A protein surface that mixes greasy side chains with charged ones sets a binder two tasks: covering the nonpolar patches, and accommodating the polar groups that lose water along the way. The site considered here, on UPF0305 protein BZ138_02705 from an unclassified Methanosphaera, posed that problem across several helices and loops.

The target sequence, possibly a single domain of the protein: MGMVQVSSNIDLNSLKEILKREADNIYLEELHELSILFNEETRYLPENYKKNYVESVLNNIIIRFKALKNDQKRYTGKLSSKDVQNINVLLAEDEDAKRKHLNLLVVYATYFLKEPIHPLETVLPGPLKIEKKGKYYYCPIKKYHITNDNALCKYCIAKTVEE

The starting design, an 85-residue minibinder: MRKLSEKQLKNILKQLRKYLRENGISEDDIDEIMDELERQIELRMEKYPVEEIMYDVAEKESEKLGIEELVPIFGYFIFMTFHEF

Folding the sequences together gives this model.
């Protein structure tokens, strides 16, 4: 069985099995590389906020990989053509292994769990919080990422906080 | 690194002005801060990441204007604007 590419007709449960297979390749060394990445991305934050955020995000990543690996749920529904396009961009081969792993979690969170990329319990810096109001999630950071083509927030189900 | 288009940079600077205002920085101080930032970007962007230039300007202008909170204000803005995950 060769490499499976995501077609417009892919079954969600088949996609989940692809994600589970890819998740088996995450090791302690890659978690260390993620720690380095998140420390770099927070280098201008006050030290206590940086520490709390980085620890929170790494813990959430570990929990989500465990959830994916143990996921026995049967999923129903169909992916739109836009969903398939986004998934193919996220799952495309990348030279950066840690980015590939983050992209895999984004697909799982967005299209299977139906949760924000950063779960509600994430400790954002300062007073910032992701909120759930009814069935919708709201992220106070997302509006700043609209012009950043590399940001993963464009694949996130959370809405911007409007003023 | 050198992926920021002129349009993207213009939008980031517009958002920064708004962010500074929301954080209580006076219009006169915002004008000074943004004038110096735009000058340093023009001089240094070919060699340095914009977020590094922004942080350097925040430190300089914080001392010059006596606005101690300016550095953390810029730090949060940089985090929210430039991180990818």
């Amino acid at each position: 069985m060769g490499m499976v590419q995501v077609s417009s007709n892919i079954d969600l449960n088949s996609l989940k099995e692809i994600l589970k297979r890819e998740a088996d390749n995450i090791y302690l060394e890659e978690l260390h590389e993620l720690s380095i990445l998140f420390n770099e991305e927070t280098r201008y934050l006050p030290e206590n906020y940086k520490k709390n955020y980085v620890e929170s995000v790494l813990n959430n990543i570990i929990i989500r990989f465990k959830a994916l690996k143990n996921d026995q749920k049967r999923y129903t529904g169909k992916l739109s053509s836009k969903d398939v396009q986004n998934i193919n961009v996220l799952l495309a081969e990348d030279e950066d292994a840690k980015r590939k792993h983050l992209n895999l979690l984004v697909v799982y969170a967005t299209y299977f769990l139906k949760e924000p990329i950063h779960p509600l319990e994430t400790v954002l810096p300062g007073p910032l919080k992701i909120e759930k109001k009814g069935k919708y999630y709201y992220c106070p950071i997302k509006k700043y990422h609209i012009t950043n083509d590399n940001a993963l927030c464009k694949y996130c189900i959370a809405k911007t906080v409007e003023e | 690194m050198r992926k920021l288009s002129e349009k993207q940079l213009k939008n980031i600077l517009k958002q920064l002005r708004k962010y500074l205002r929301e954080n209580g920085i006076s219009e006169d101080d915002i004008d000074e801060i943004m004038d110096e930032l735009e000058r340093q970007i023009e001089l240094r962007m070919e060699k340095y990441p914009v977020e590094e230039i922004m942080y350097d300007v925040a430190e300089k202008e914080s001392e010059k204007l006596g606005i101690e909170e300016l550095v953390p204000i810029f730090g949060y803005f940089i985090f929210m604007t430039f991180h990818e995950f």

The structures were computed, and the effects on binding, however believable, are predictions that were never measured. In each round a script made substitutions in the incumbent, the best design so far, and the result was compared with it.

Round 1 tried Q15M in the binder's first helix, where the glutamine hydrogen-bonded to the backbone of target K143 and rested against target Y144. The calculation had no real preference, so the starting design stayed. Methionine kept the Y144 contact without the hydrogen bond, suggesting that the bond was worth little or that nonpolar packing compensated.

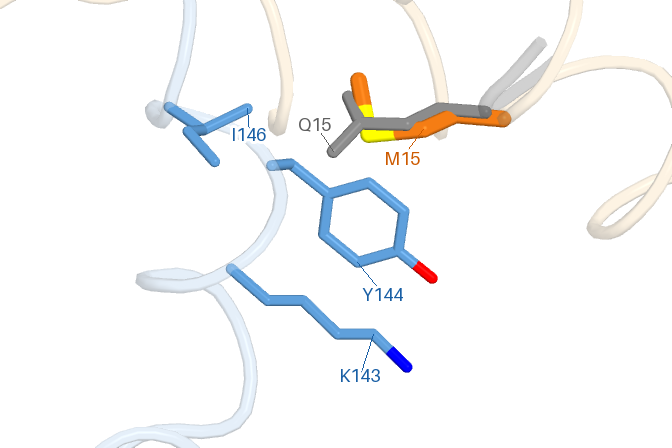
Q15M beside target K143, Y144 and I146, with the old side chain in gray, the new one in orange and target residues in blue. Here and below, any dashes link polar atoms that lie close in one sampled model; the discussion ignores those that don't recur across predictions.

Round 2 made Y76Q/F79L in the fourth helix. Y76 lay against target L45, Y49 and P125, and F79 against target T42, L45, Y53 and P125. The pair was disfavored by the calculation and dropped. Q76 retained only L45, while L79 traded L45 for target E41. Removing both rings probably thinned the cover over this largely nonpolar patch, though the round could not apportion blame.

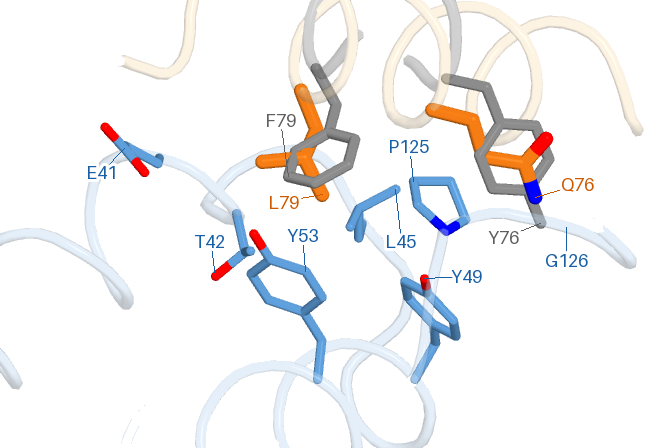
Y76Q/F79L among target T42, L45, Y49, Y53 and P125.

In round 3, E22V/F77M replaced a glutamate near the like-charged target E163 and a phenylalanine touching target Y144. The outcome was a draw, and neither was kept. Methionine still reached Y144 and valine only grazed E163. Any relief from repulsion may have been offset as binder Q15 lost its hydrogen bond and binder Y19 left Y144.

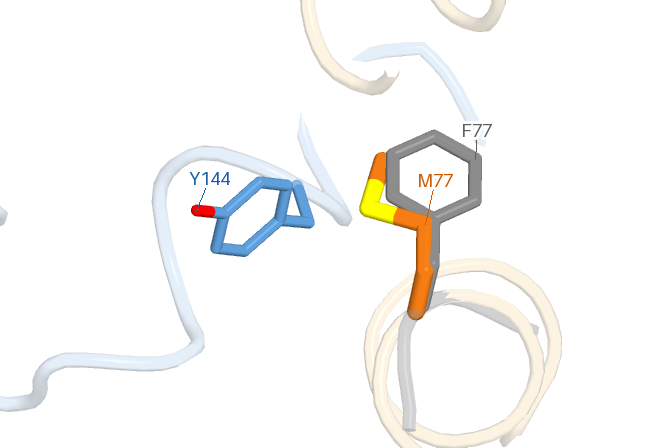
F77M next to target Y144.

Round 4 took H83S/E84T to the binder's tail. H83 touched target E41 and hydrogen-bonded to target H145. E84 formed a salt bridge with target R99 but also sat close to the negative E41. The calculation favored the pair, which became the incumbent.

S83 kept a hydrogen bond to H145 and added one through its backbone to target N148. T84 hydrogen-bonded to both E41 and R99, preserving the backbone bonds to E41 and target L152. Removing the charge conflict plausibly outweighed losing the salt bridge, but the smaller serine may also have helped.

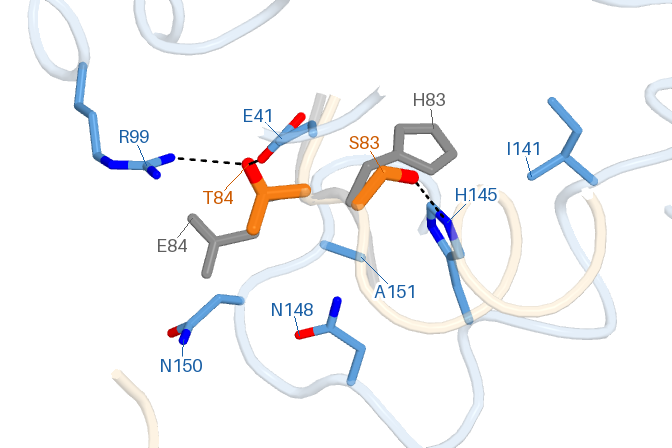
H83S/E84T with target E41, R99, H145, N148 and N150.

Round 5 tested T81D, at a threonine that only brushed target Y144, H145, T147 and N148. This was disfavored and discarded. Aspartate settled against Y144, while binder I12 lost contact with T147 and binder F82 lost its backbone bond to N148. A carboxylate with no positive partner may have been costly to shield from water, unsettling its neighbors.

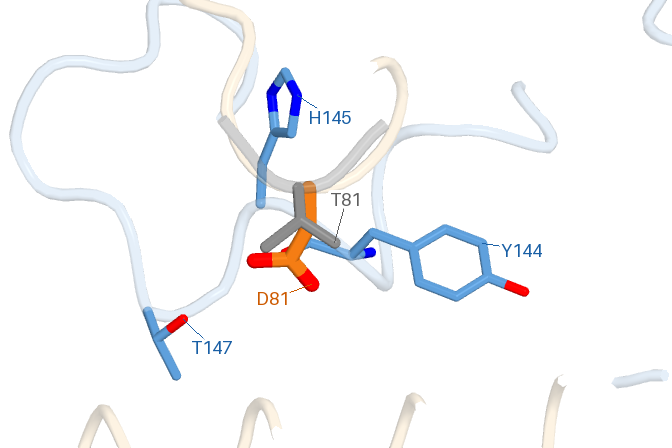
T81D near target Y144, H145 and T147.

Round 6 combined N11I/D28K. The asparagine, in the first helix, scarcely reached target T147, and the aspartate, in the second, had no lasting target contact. Favored by the calculation, both were carried forward. I11 packed against target I146 and T147, while K28 remained out of contact. The added nonpolar packing was the visible explanation, although an effect of the charge reversal could not be excluded.

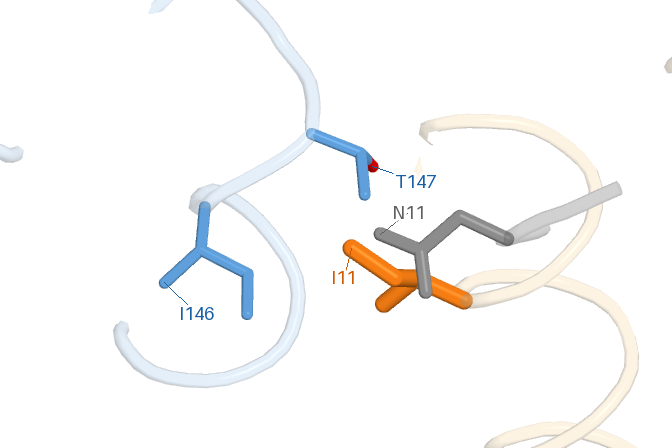
N11I alongside target I146 and T147.

Round 7 brought Q15N/Y55F, changing the glutamine that bonded to target K143 and a third-helix tyrosine resting on target Y44. The calculation was indifferent, and the incumbent stood. The shorter N15 lost the bond and hardly reached target Y144, while F55 still met Y44. Neither the glutamine's reach nor the tyrosine's hydroxyl appeared essential.

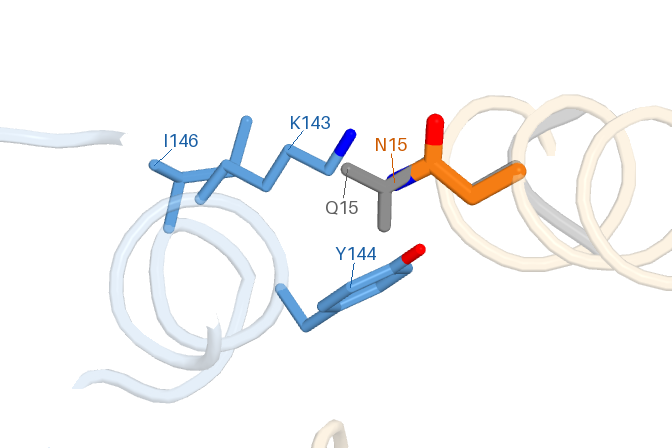
Q15N with target K143, Y144 and I146.

In round 8, Q15M/E38K again replaced the glutamine beside target K143 and Y144, along with a second-helix glutamate that made no steady contact. The result was level, so it was set aside. M15 now touched both Y144 and target I146, and K38 found no partner. Extra nonpolar contact evidently did not guarantee a predicted gain.

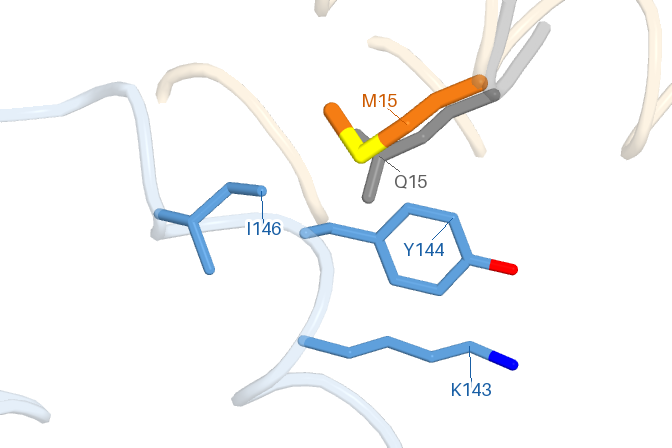
Q15M against target K143, Y144 and I146.

Round 9 tried Y76E alone, removing a ring that spanned target L45, Y49, P125 and G126. It was neither favored nor disfavored, and was not adopted. Glutamate touched only L45, so the tyrosine's broad footprint apparently contributed little overall. That cast suspicion on F79L in round 2, although the background and the replacement at 76 both differed.

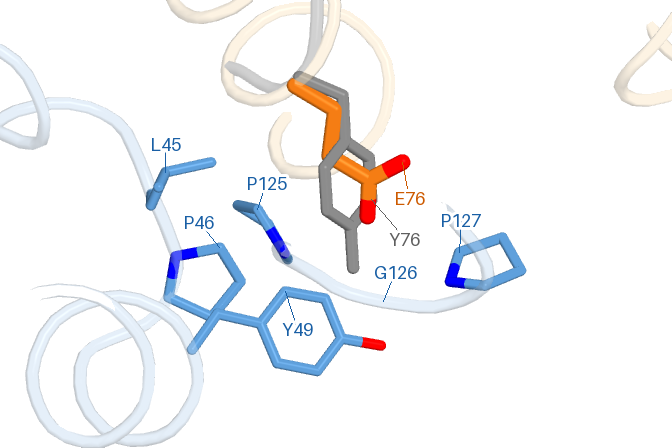
Y76E near target L45, Y49, P125 and G126.

Round 10 paired E22D/I78F. The glutamate by then just skimmed target Y144, and the isoleucine packed against target Y44. The calculation disfavored this design, leaving the incumbent in place. D22 made no steady contact, while F78 reached target R43 as well as Y44. Meanwhile binder T84 lost target R99 and N150, and binder F85 lost target V57. The bulkier ring may have shifted the tail, though it was not tested alone.

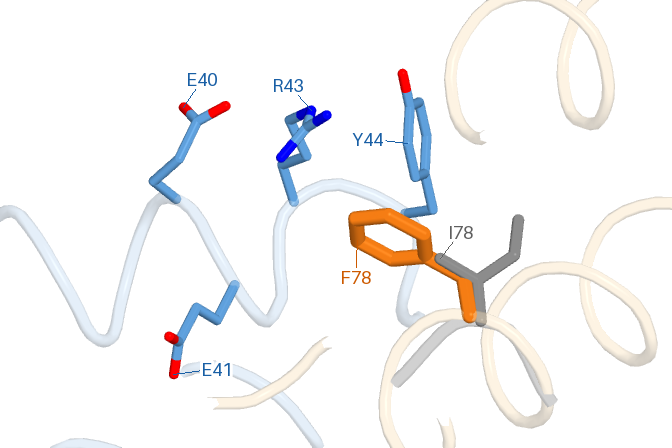
I78F beside target R43 and Y44.

Round 11 introduced F82D/S83R. Both old residues bonded through their backbones to target N148, and the serine also engaged target E41 and H145. Predicted binding was about the same, and the pair was left behind. The N148 bonds survived, as backbone bonds can when side chains change. R83 gave up E41 and H145 to pack on target I141 and bond to its backbone, apparently an even exchange.

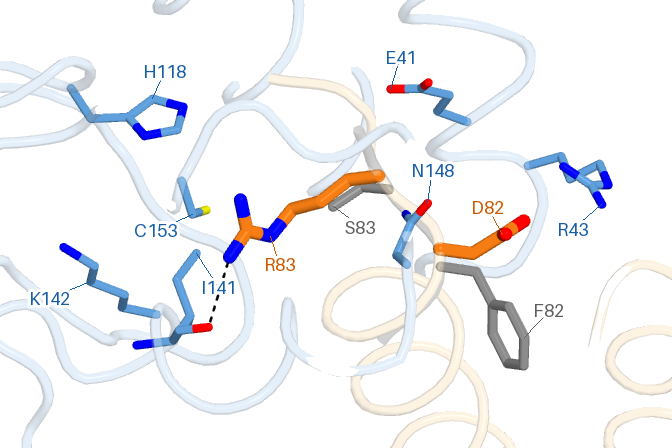
F82D/S83R with target E41, I141 and N148.

Round 12 made Y76V, at the tyrosine lying across target L45, Y49, P125 and G126. This substitution was favored by the calculation and joined the incumbent. Valine held L45 and Y49 and released the other two. Since glutamate had merely matched tyrosine, shrinking the residue seemed insufficient in itself. A compact, nonpolar side chain probably suited this patch better than either a large ring or a charge.

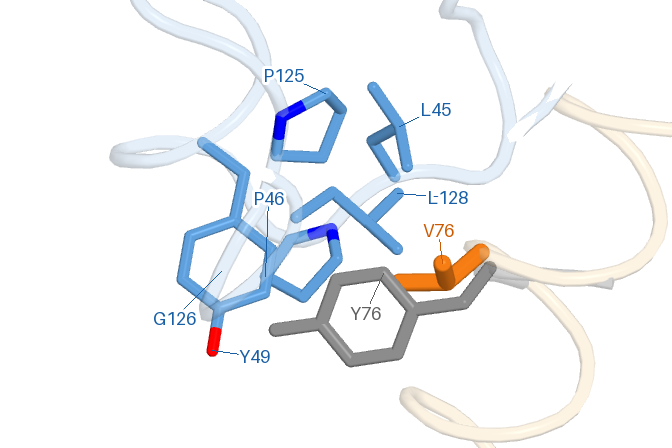
Y76V among target L45, Y49, P125 and G126.

Round 13 tested R2W/F77A. The arginine bonded to the backbone of target T147 and leaned on target N148, while the phenylalanine touched target Y144. The calculation saw little difference, and the incumbent remained. Neither new residue held a steady contact. The old contacts were perhaps dispensable, or were offset by hydrogen bonds gained from binder T81 to N148 and binder T84 to target R99.

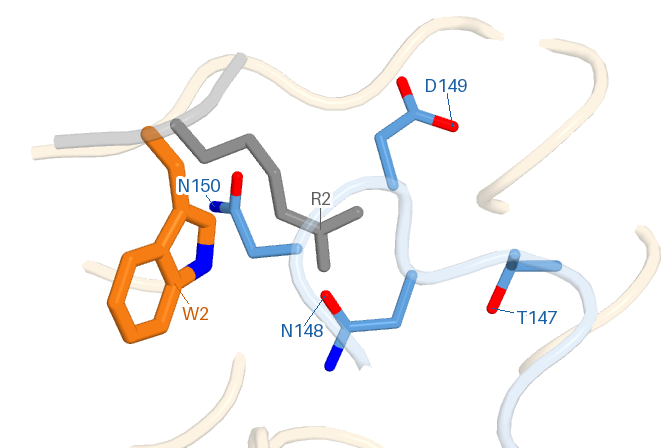
R2W near target T147 and N148.

In round 14, F79Y/F85L altered the ring covering target T42, L45, Y53 and P125, and the terminal ring nestled among target F38, V57, L102, I117 and H118. It was a tie, and neither went forward. Y79 kept its packing, added target I141 and hydrogen-bonded to Y53. L85 lost only I117. Both replacements preserved much of the original nonpolar surface, which probably explained the tolerance.

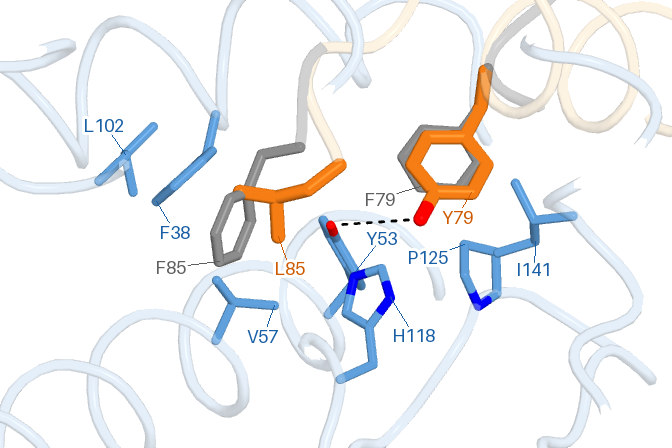
F79Y/F85L with target F38, Y53, V57, L102 and P125.

Round 15 combined E22D/F85L, at the glutamate grazing target Y144 and the phenylalanine in the pocket around target F38. Again the calculation leaned neither way, and nothing was kept. D22 was out of contact and L85 packed only against F38, a loss that the outcome did not reflect. The tolerance of E22D here pointed further toward I78F as the problem in round 10.

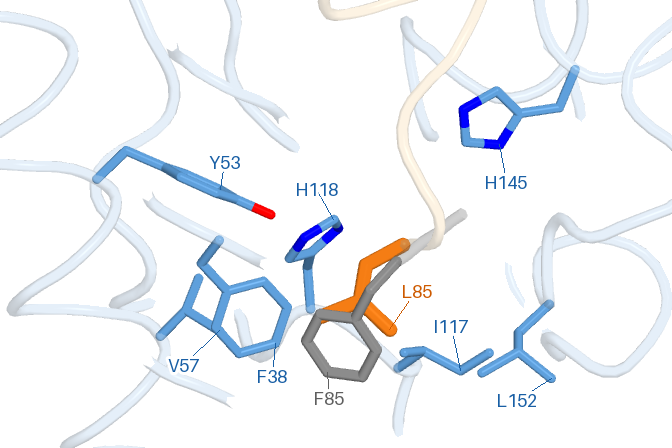
F85L near target F38, Y53, V57 and H118.

Round 16 tried T84V. The threonine bonded to target E41 through side chain and backbone, touched target N150 and paired backbones with target L152. The prediction was essentially unchanged, so threonine stayed. Valine, similar in shape but without a hydroxyl, kept all these contacts except the side-chain bond. This suggested that any benefit at 84 in round 4 came more from shedding glutamate's charge or length than from adding a hydroxyl.

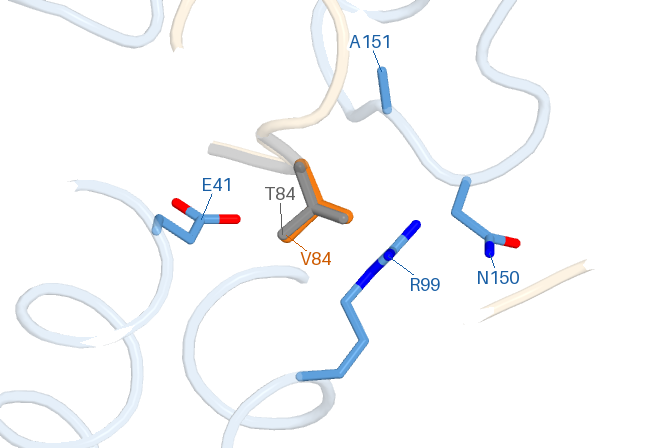
T84V with target E41, R99 and N150.

The best design overall was the one from round 12. It carried N11I/D28K/Y76V/H83S/E84T, had a confidently predicted interface, and was strongly favored over the start by the calculation.

Its sequence: MRKLSEKQLKIILKQLRKYLRENGISEKDIDEIMDELERQIELRMEKYPVEEIMYDVAEKESEKLGIEELVPIFGVFIFMTFSTF

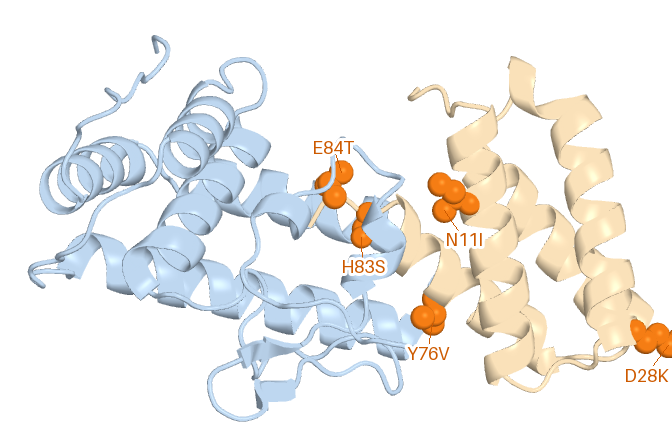
The final complex, with the target in pale blue, the binder in pale orange and side chains that differ from the start as orange spheres.

For this target, the predictions favored an interface built on the binder's fourth helix and tail. The clearest preference was for a small nonpolar side chain at binder position 76, against target L45 and Y49. An aromatic at 79 near target Y53 and a hydrophobic residue at 85 beside target F38 held up well. M80, never varied, packed against target L128, I141 and Y144.

In the tail, the calculation favored serine at 83 together with a compact, uncharged residue at 84, retaining backbone bonds to target E41, N148 and L152. In the first helix it favored isoleucine at 11, against target I146 and T147, though only tested alongside D28K. Binder positions 15, 22 and 77 appeared permissive.

The predictions argued against aspartate at 81 and, less directly, against glutamate at 84, a bulky ring at 78, and replacing the rings at 76 and 79 together with glutamine and leucine. Throughout, a side chain's fit to its surroundings seemed to matter more than how much of the target it touched.